Fitting a nanobody to ribosomal protein uL30m

The surface of interest on large ribosomal subunit protein uL30m consists of a helix, the loop leading into it, and neighboring strands. The binder is a nanobody, with three variable loops (CDR1 to CDR3) on a conserved framework. All structures and binding outcomes here are computed, and none has been measured.

Target sequence: MSFFRITLHRSAIGLPTRTRSVLQALGLRRRCQTVFHPVSPQFAGMIFKVKELVRVEEVEHALTKTEMQDERRPEPGFYLEKAVPR

Starting nanobody: QVQLQESGGGLVQAGGSLRLSCTTSGFTSGVYFISWFRQAPGEEREFVGAINGSSGSTDYADSVKGRFTISRDNAKNTFYLQMNSLKTEDTAVYYCAKLVFPKPGSGRPMEDYWGQGTQVTVSS

Here is the predicted structure of the unmutated complex.
Amino acid sequence: MSFFRITLHRSAIGLPTRTRSVLQALGLRRRCQTVFHPVSPQFAGMIFKVKELVRVEEVEHALTKTEMQDERRPEPGFYLEKAVPR
Amino acid sequence: QVQLQESGGGLVQAGGSLRLSCTTSGFTSGVYFISWFRQAPGEEREFVGAINGSSGSTDYADSVKGRFTISRDNAKNTFYLQMNSLKTEDTAVYYCAKLVFPKPGSGRPMEDYWGQGTQVTVSS
């Protein structure tokens, strides 16, 4: 399962409410924040709406950013299909 | 080099149907999506729907869900937007776009490619 690694690199201050709502739905609240979402058409469409504000890469694992996520289980910050612990 | 061309737009009565085509050229490595957007005069561009170029998975905006369907041909060179039960509010210029997401370490940014747009007008 591949993931989008999405980083907000520009401020959303002064942008239309629609744009800020998309960032909030992606979980991006502040500049330089990074989030991971499964590769899907829904997230691709959302990313597109804010493409000038974000940097996006396709990664195989949500834990490629090891320093920020080492406090959880070693491999997945998410289980392969959703972030629900057993 | 990726290029996109929309076709199939036109005038249609409310309640009618129309199928748009998006013909793509050029191959893309990595994950990509074909997305449809629309823009009415004086309004911001609105997401309509998207299809994963490999898996065929689709998603749609709430405003068109159940009425619009995105599909692709067997050669994966042409993507379709089937629009049913059209309303006057669906009147807009419709664009197809290809979104390509790079692998880490490639040095490449996210890429977007756009067609020229095709006008859809729904009369009452």

Numbering runs sequentially along each chain, not by an antibody scheme. On the target, the helix presents P41, Q42, A44, I47, F48 and K51, the loop V39 and S40, and the strands F4 and V56 to V59. Each variant is made from the baseline, the best design so far, and compared with it. The starting nanobody has no reliable modelled placement on the target.

What does F33→N do in the binder's CDR1, where the phenylalanine has no assignable contacts?

Prediction: The modelled interaction gets weaker, and F33 stays. Neither design docks convincingly, so contacts cannot explain the difference.

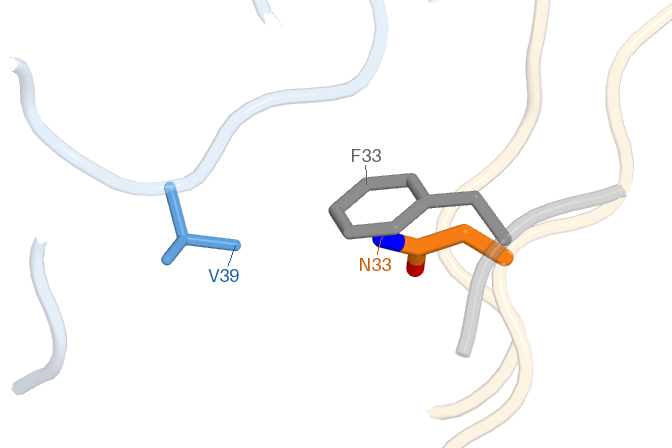
F33→N near target V39, with the old binder laid onto the new pose, the old side chain gray, the new one orange and target residues blue. Only one of the repeated predictions is pictured each time, with dashes for its possible hydrogen bonds; the text goes by what most predictions agree on, which may be fewer bonds.

Binder K103, in CDR3, also has no established partner. How does K103→I, which trades a positive charge for a hydrocarbon, fare?

Prediction: The calculation disfavors it, and lysine is kept. The placement remains too uncertain to suggest a cause.

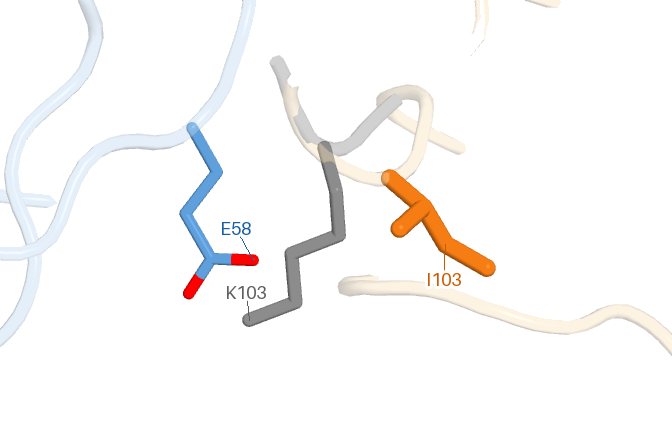
K103→I with target E58.

N52→D makes a neutral CDR2 amide, again without known contacts, into an acid of similar size. What follows?

Prediction: Predicted binding is improved, and N52→D enters the baseline. The nanobody now adopts a credible pose, with D52 just grazing target V39 and P41. Such light contact does not by itself explain the gain.

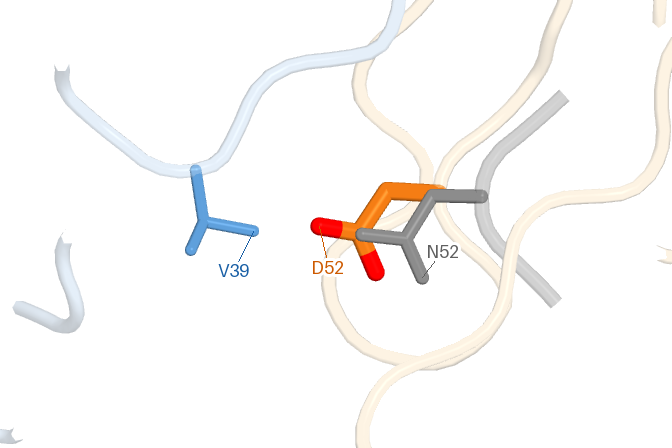
N52→D with target V39.

In this pose, binder F33 rests against target F4, V39, S40, P41 and A44. What happens with the larger ring system of F33→W?

Prediction: The change is predicted to be severely damaging and is dropped. The binder loses its defined placement, probably because tryptophan is too bulky for the space at the start of the target helix.

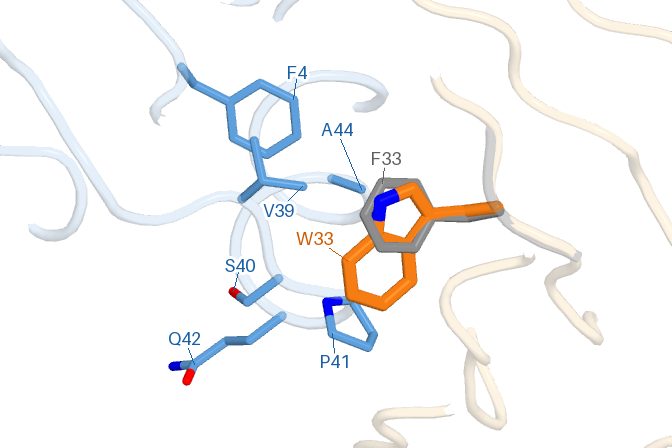
F33→W laid onto the earlier design's pose, with target F4, V39, P41 and A44.

Binder D59, in CDR2, lies against target P41 and Q42. What is the effect of D59→Q, a longer, neutral side chain?

Prediction: Predicted binding is reduced, so D59 stays. No trustworthy pose emerges, suggesting that aspartate's short reach or its charge helps seat CDR2.

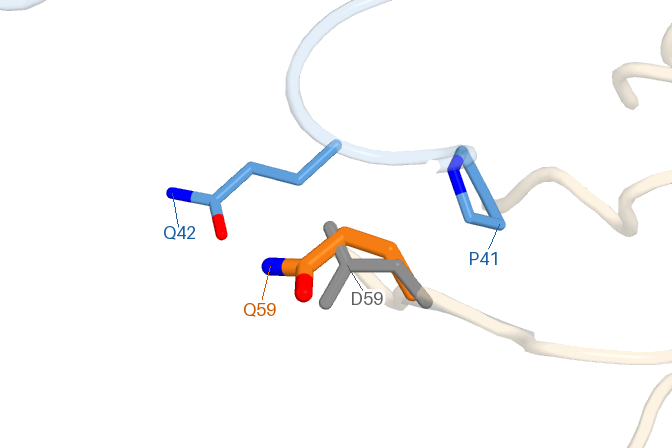
D59→Q laid onto the earlier design's pose, with target P41 and Q42.

Binder K103 now forms a salt bridge with target E58. How does the model respond to K103→E?

Prediction: The modelled interaction gets weaker, and lysine remains. Docking becomes uncertain, plausibly because an attraction to the target's glutamate turns into a repulsion.

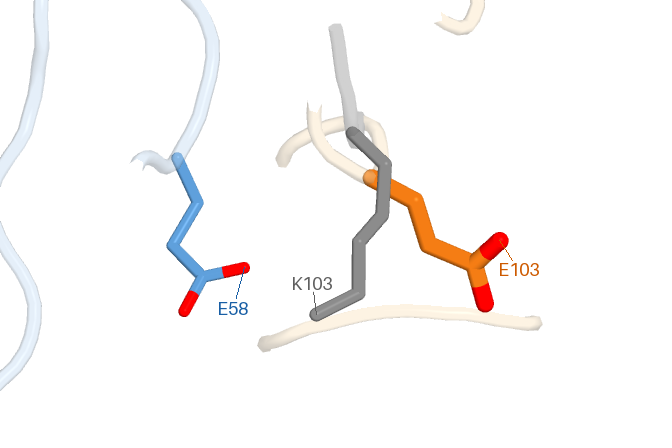
K103→E with target E58.

The backbone of binder P102, in CDR3, hydrogen-bonds to the backbone of target E58. What comes of P102→A?

Prediction: This change is predicted to be damaging and is not kept. The pose is no longer reliable. Alanine could make the same backbone bond, so proline's likely contribution is the stiffness that holds the loop in position.

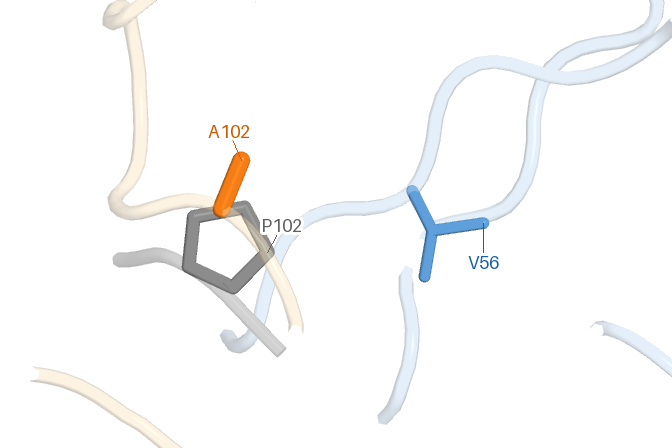
P102→A with target V56.

Binder L99, in CDR3, touches the ring of target F48. How does an aromatic replacement, L99→Y, compare?

Prediction: Tyrosine is disfavored by the calculation, and leucine stays. The variant finds no convincing placement, perhaps because a long, rigid, polar-tipped side chain cannot fit where leucine does.

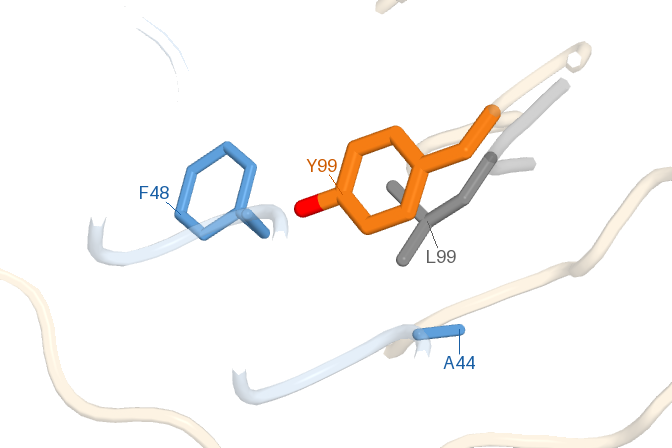
L99→Y with target A44 and F48.

Binder F33 still spans target F4, V39, S40, P41 and A44. What does the smaller, branched side chain of F33→I do?

Prediction: The modelled interaction gets stronger, making F33→I/N52→D the baseline. I33 touches only target P41 and A44, while binder D52 settles against P41. A compact hydrophobic residue may let the binder sit closer to the helix, even though it touches less of the target itself.

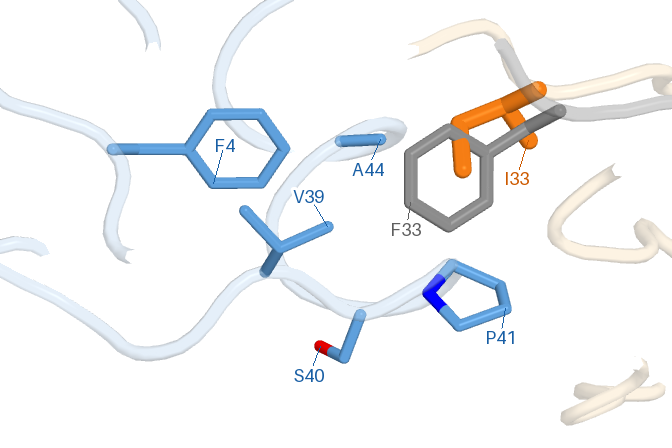
F33→I with target F4, V39, S40, P41 and A44.

With binder D52 against target P41, what happens when D52→E keeps the charge and adds a methylene?

Prediction: Predicted binding is reduced, and D52 is retained. E52 lies against target V39 instead. Binder I33, F47 and M110 gain contact with target F4, G45 and I47, respectively, but binder F101 leaves target A44 and M110 leaves target F48. The extra length seems to shift the interface into a poorer fit.

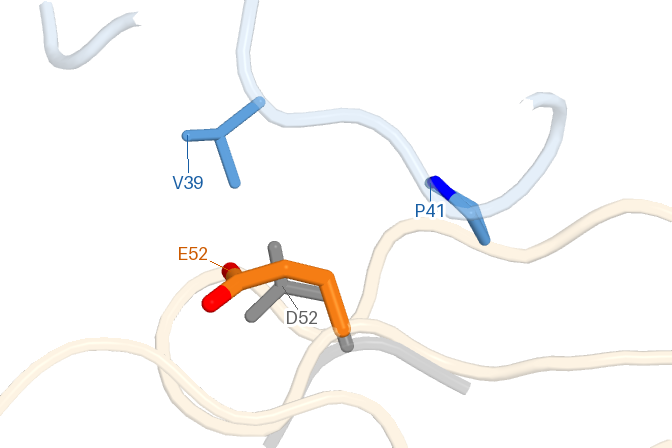
D52→E with target V39 and P41.

D59→I puts a hydrophobic side chain where the binder's aspartate meets target P41 and Q42. What is the result?

Prediction: The calculation disfavors it, leaving the baseline as it is. Isoleucine touches the same residues, so contacts alone give no explanation. Since glutamine also loses here, the small acidic side chain itself may matter.

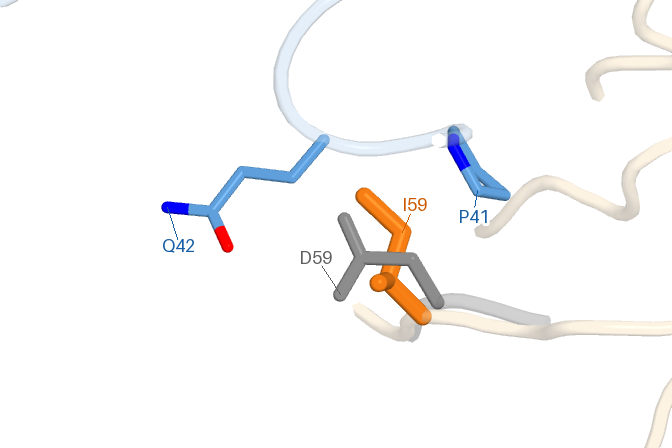
D59→I with target P41 and Q42.

Binder S57, in CDR2, also sits against target P41. How does S57→I fare?

Prediction: The change is predicted to be tolerated, with no clear gain, so serine stays. Isoleucine still touches only target P41, and its extra carbons apparently find nothing more to bury.

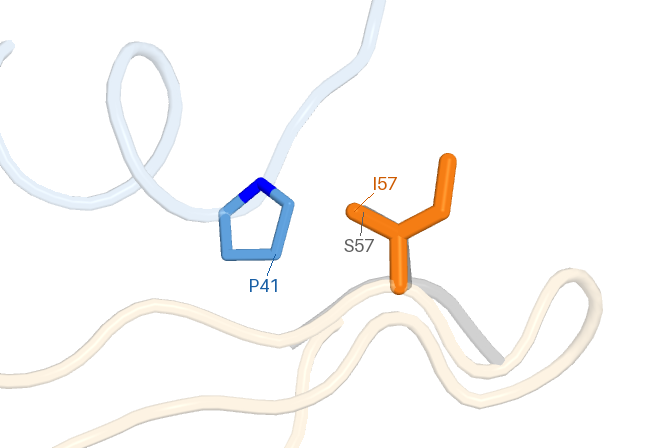
S57→I with target P41.

Binder P104, in CDR3, leans on target E57 and V59. What happens when P104→G removes its ring?

Prediction: This is predicted to be advantageous, and the baseline becomes F33→I/N52→D/P104→G. In place of the ring's contacts, G104 makes a main-chain hydrogen bond with the backbone of target E58. Glycine has the amide hydrogen that proline lacks, and its flexibility probably helps the loop align with the strand.

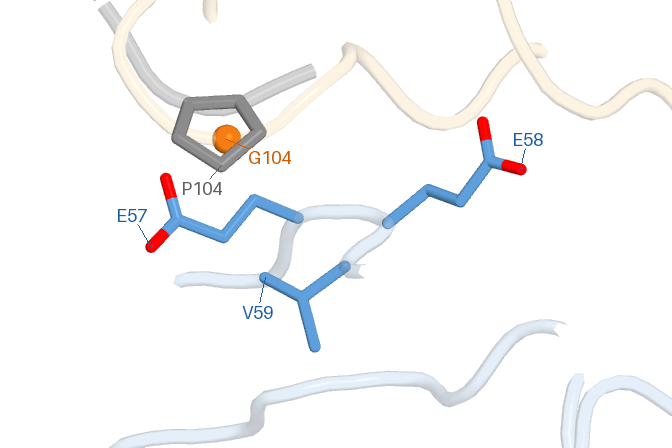
P104→G with target E57, E58 and V59.

Binder I33 covers target P41 and A44. What does I33→Y, with its ring and hydroxyl, bring?

Prediction: The modelled interaction gets much weaker, and isoleucine stays. Tyrosine keeps those partners, adds target F4 and S40, and hydrogen-bonds to the S40 backbone, while binder K103 presses against target E58. The added contacts evidently do not compensate for some other cost, which, as with tryptophan, is likely bulk.

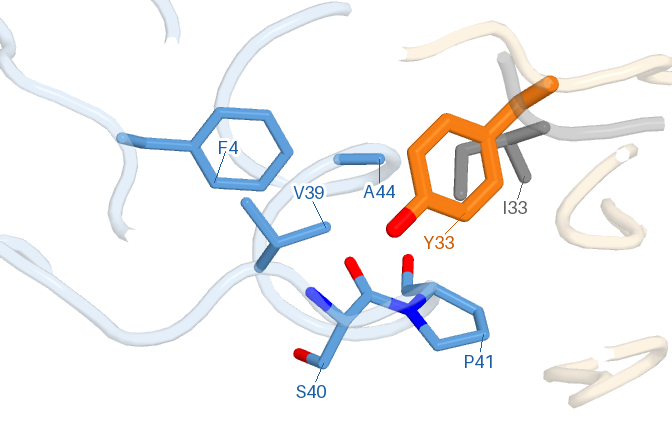
I33→Y with target F4, V39, S40, P41 and A44.

Binder G105, in CDR3, hydrogen-bonds through its backbone to target E57. What is the effect of G105→D?

Prediction: Predicted binding is reduced, so glycine remains. D105 loses the bond and only brushes target E57. Repulsion between the acids, or a loss of backbone freedom, could be responsible.

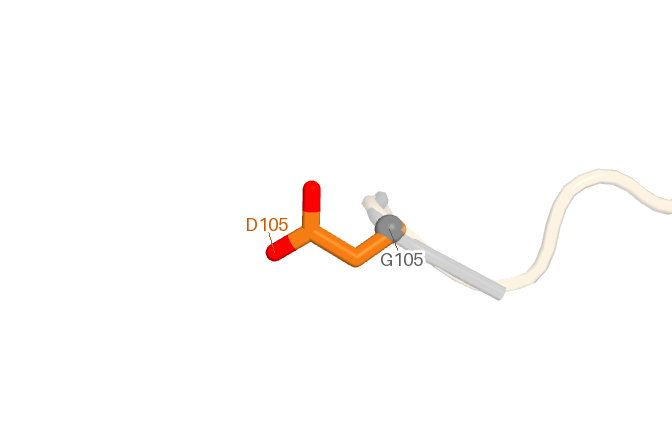
G105→D, with no target residue close enough to be drawn.

Binder V31, in CDR1, touches target V39 and E58, and its backbone hydrogen-bonds to E58. How does the slightly larger V31→I compare?

Prediction: Predicted binding is essentially unchanged, and valine is kept. I31 retains both neighbors and reaches target F4, and binder K103 rests against target E58, but the backbone bond from position 31 disappears. The gains and the loss may cancel.

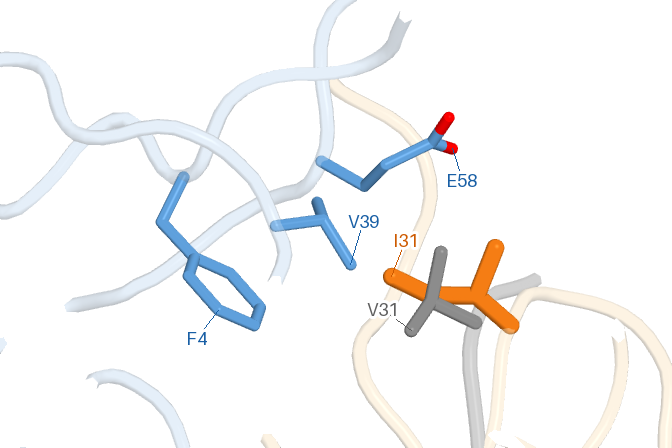
V31→I with target F4, V39 and E58.

Binder M110, in CDR3, nestles against target F48 and V56. What follows from M110→H?

Prediction: The calculation strongly disfavors it, and methionine stays. Histidine touches target K51, V54 and V56 and hydrogen-bonds to the V56 backbone, but leaves F48. Binder K103 gains packing against target E58, while binder F101 loses target A44. A polar bond appears to be a poor exchange for hydrophobic contact with the helix.

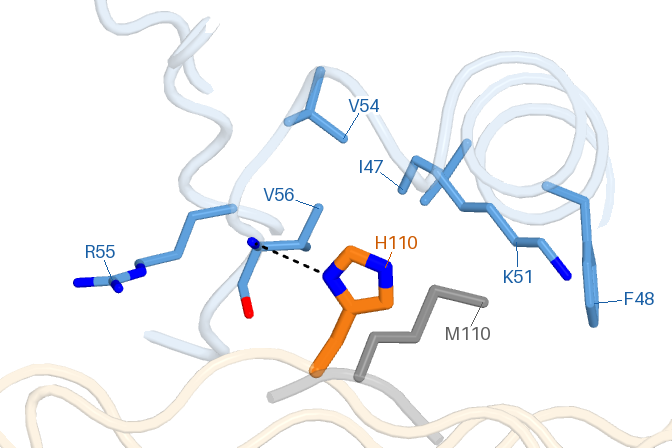
M110→H with target F48, K51, V54 and V56.

What if M110→N puts a small amide where the binder's methionine meets target F48 and V56?

Prediction: Predicted binding is greatly reduced, and the baseline holds. Asparagine touches target V56 and bonds to its backbone, but both it and binder D112 are out of contact with target F48. As with histidine, uncovering that ring is the likely cost.

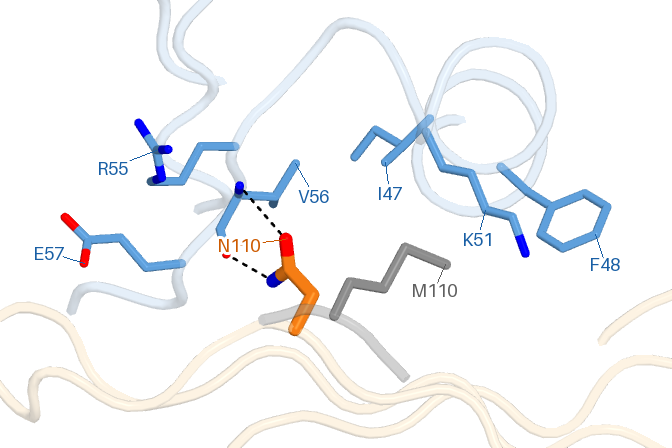
M110→N with target I47, F48, K51 and V56.

The best design overall is F33→I/N52→D/P104→G. Its predicted binding is greatly improved over the start, although the modelled interface is only moderately certain.

Final nanobody: QVQLQESGGGLVQAGGSLRLSCTTSGFTSGVYIISWFRQAPGEEREFVGAIDGSSGSTDYADSVKGRFTISRDNAKNTFYLQMNSLKTEDTAVYYCAKLVFPKGGSGRPMEDYWGQGTQVTVSS

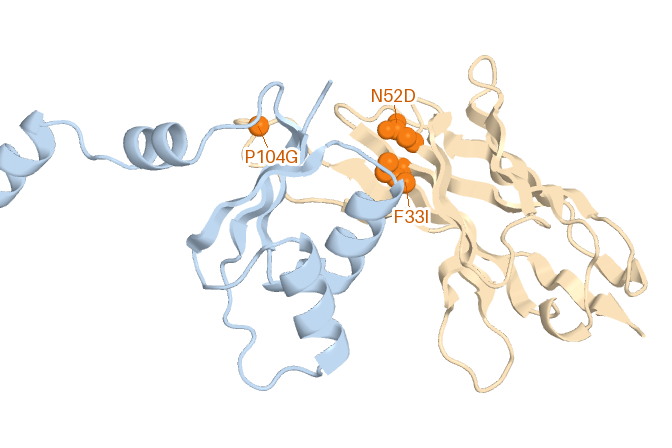
The whole final complex, with the target pale blue, the binder pale orange and the side chains that differ from the start as orange spheres.

The predictions favor a binder that covers the target helix with hydrophobic side chains. Binder L99 and M110, with framework F37 and W114, surround target F48, while binder F101 spans target F4, A44, I47 and V56. Leucine is preferred to tyrosine at 99, and flexible, nonpolar methionine is strongly preferred to histidine or asparagine at 110. At the rim, binder D112 touches target F48 and forms a salt bridge with K51.

Near target P41, the predictions favor compact residues: isoleucine at binder position 33, and aspartate at 52 and 59, although D52 has no clear contact in the final model and may act indirectly. Binder positions 31 and 57 accept isoleucine without benefit. Along the target strand, the favored CDR3 has a rigid P102, a positive K103 paired with target E58, and glycines at 104 and 105 whose backbones bond to target E58 and E57.

The calculations argue against large aromatics at binder position 33, a longer acid at 52, acids at 103 or 105, and polar side chains at 110, even where such changes add contacts or hydrogen bonds.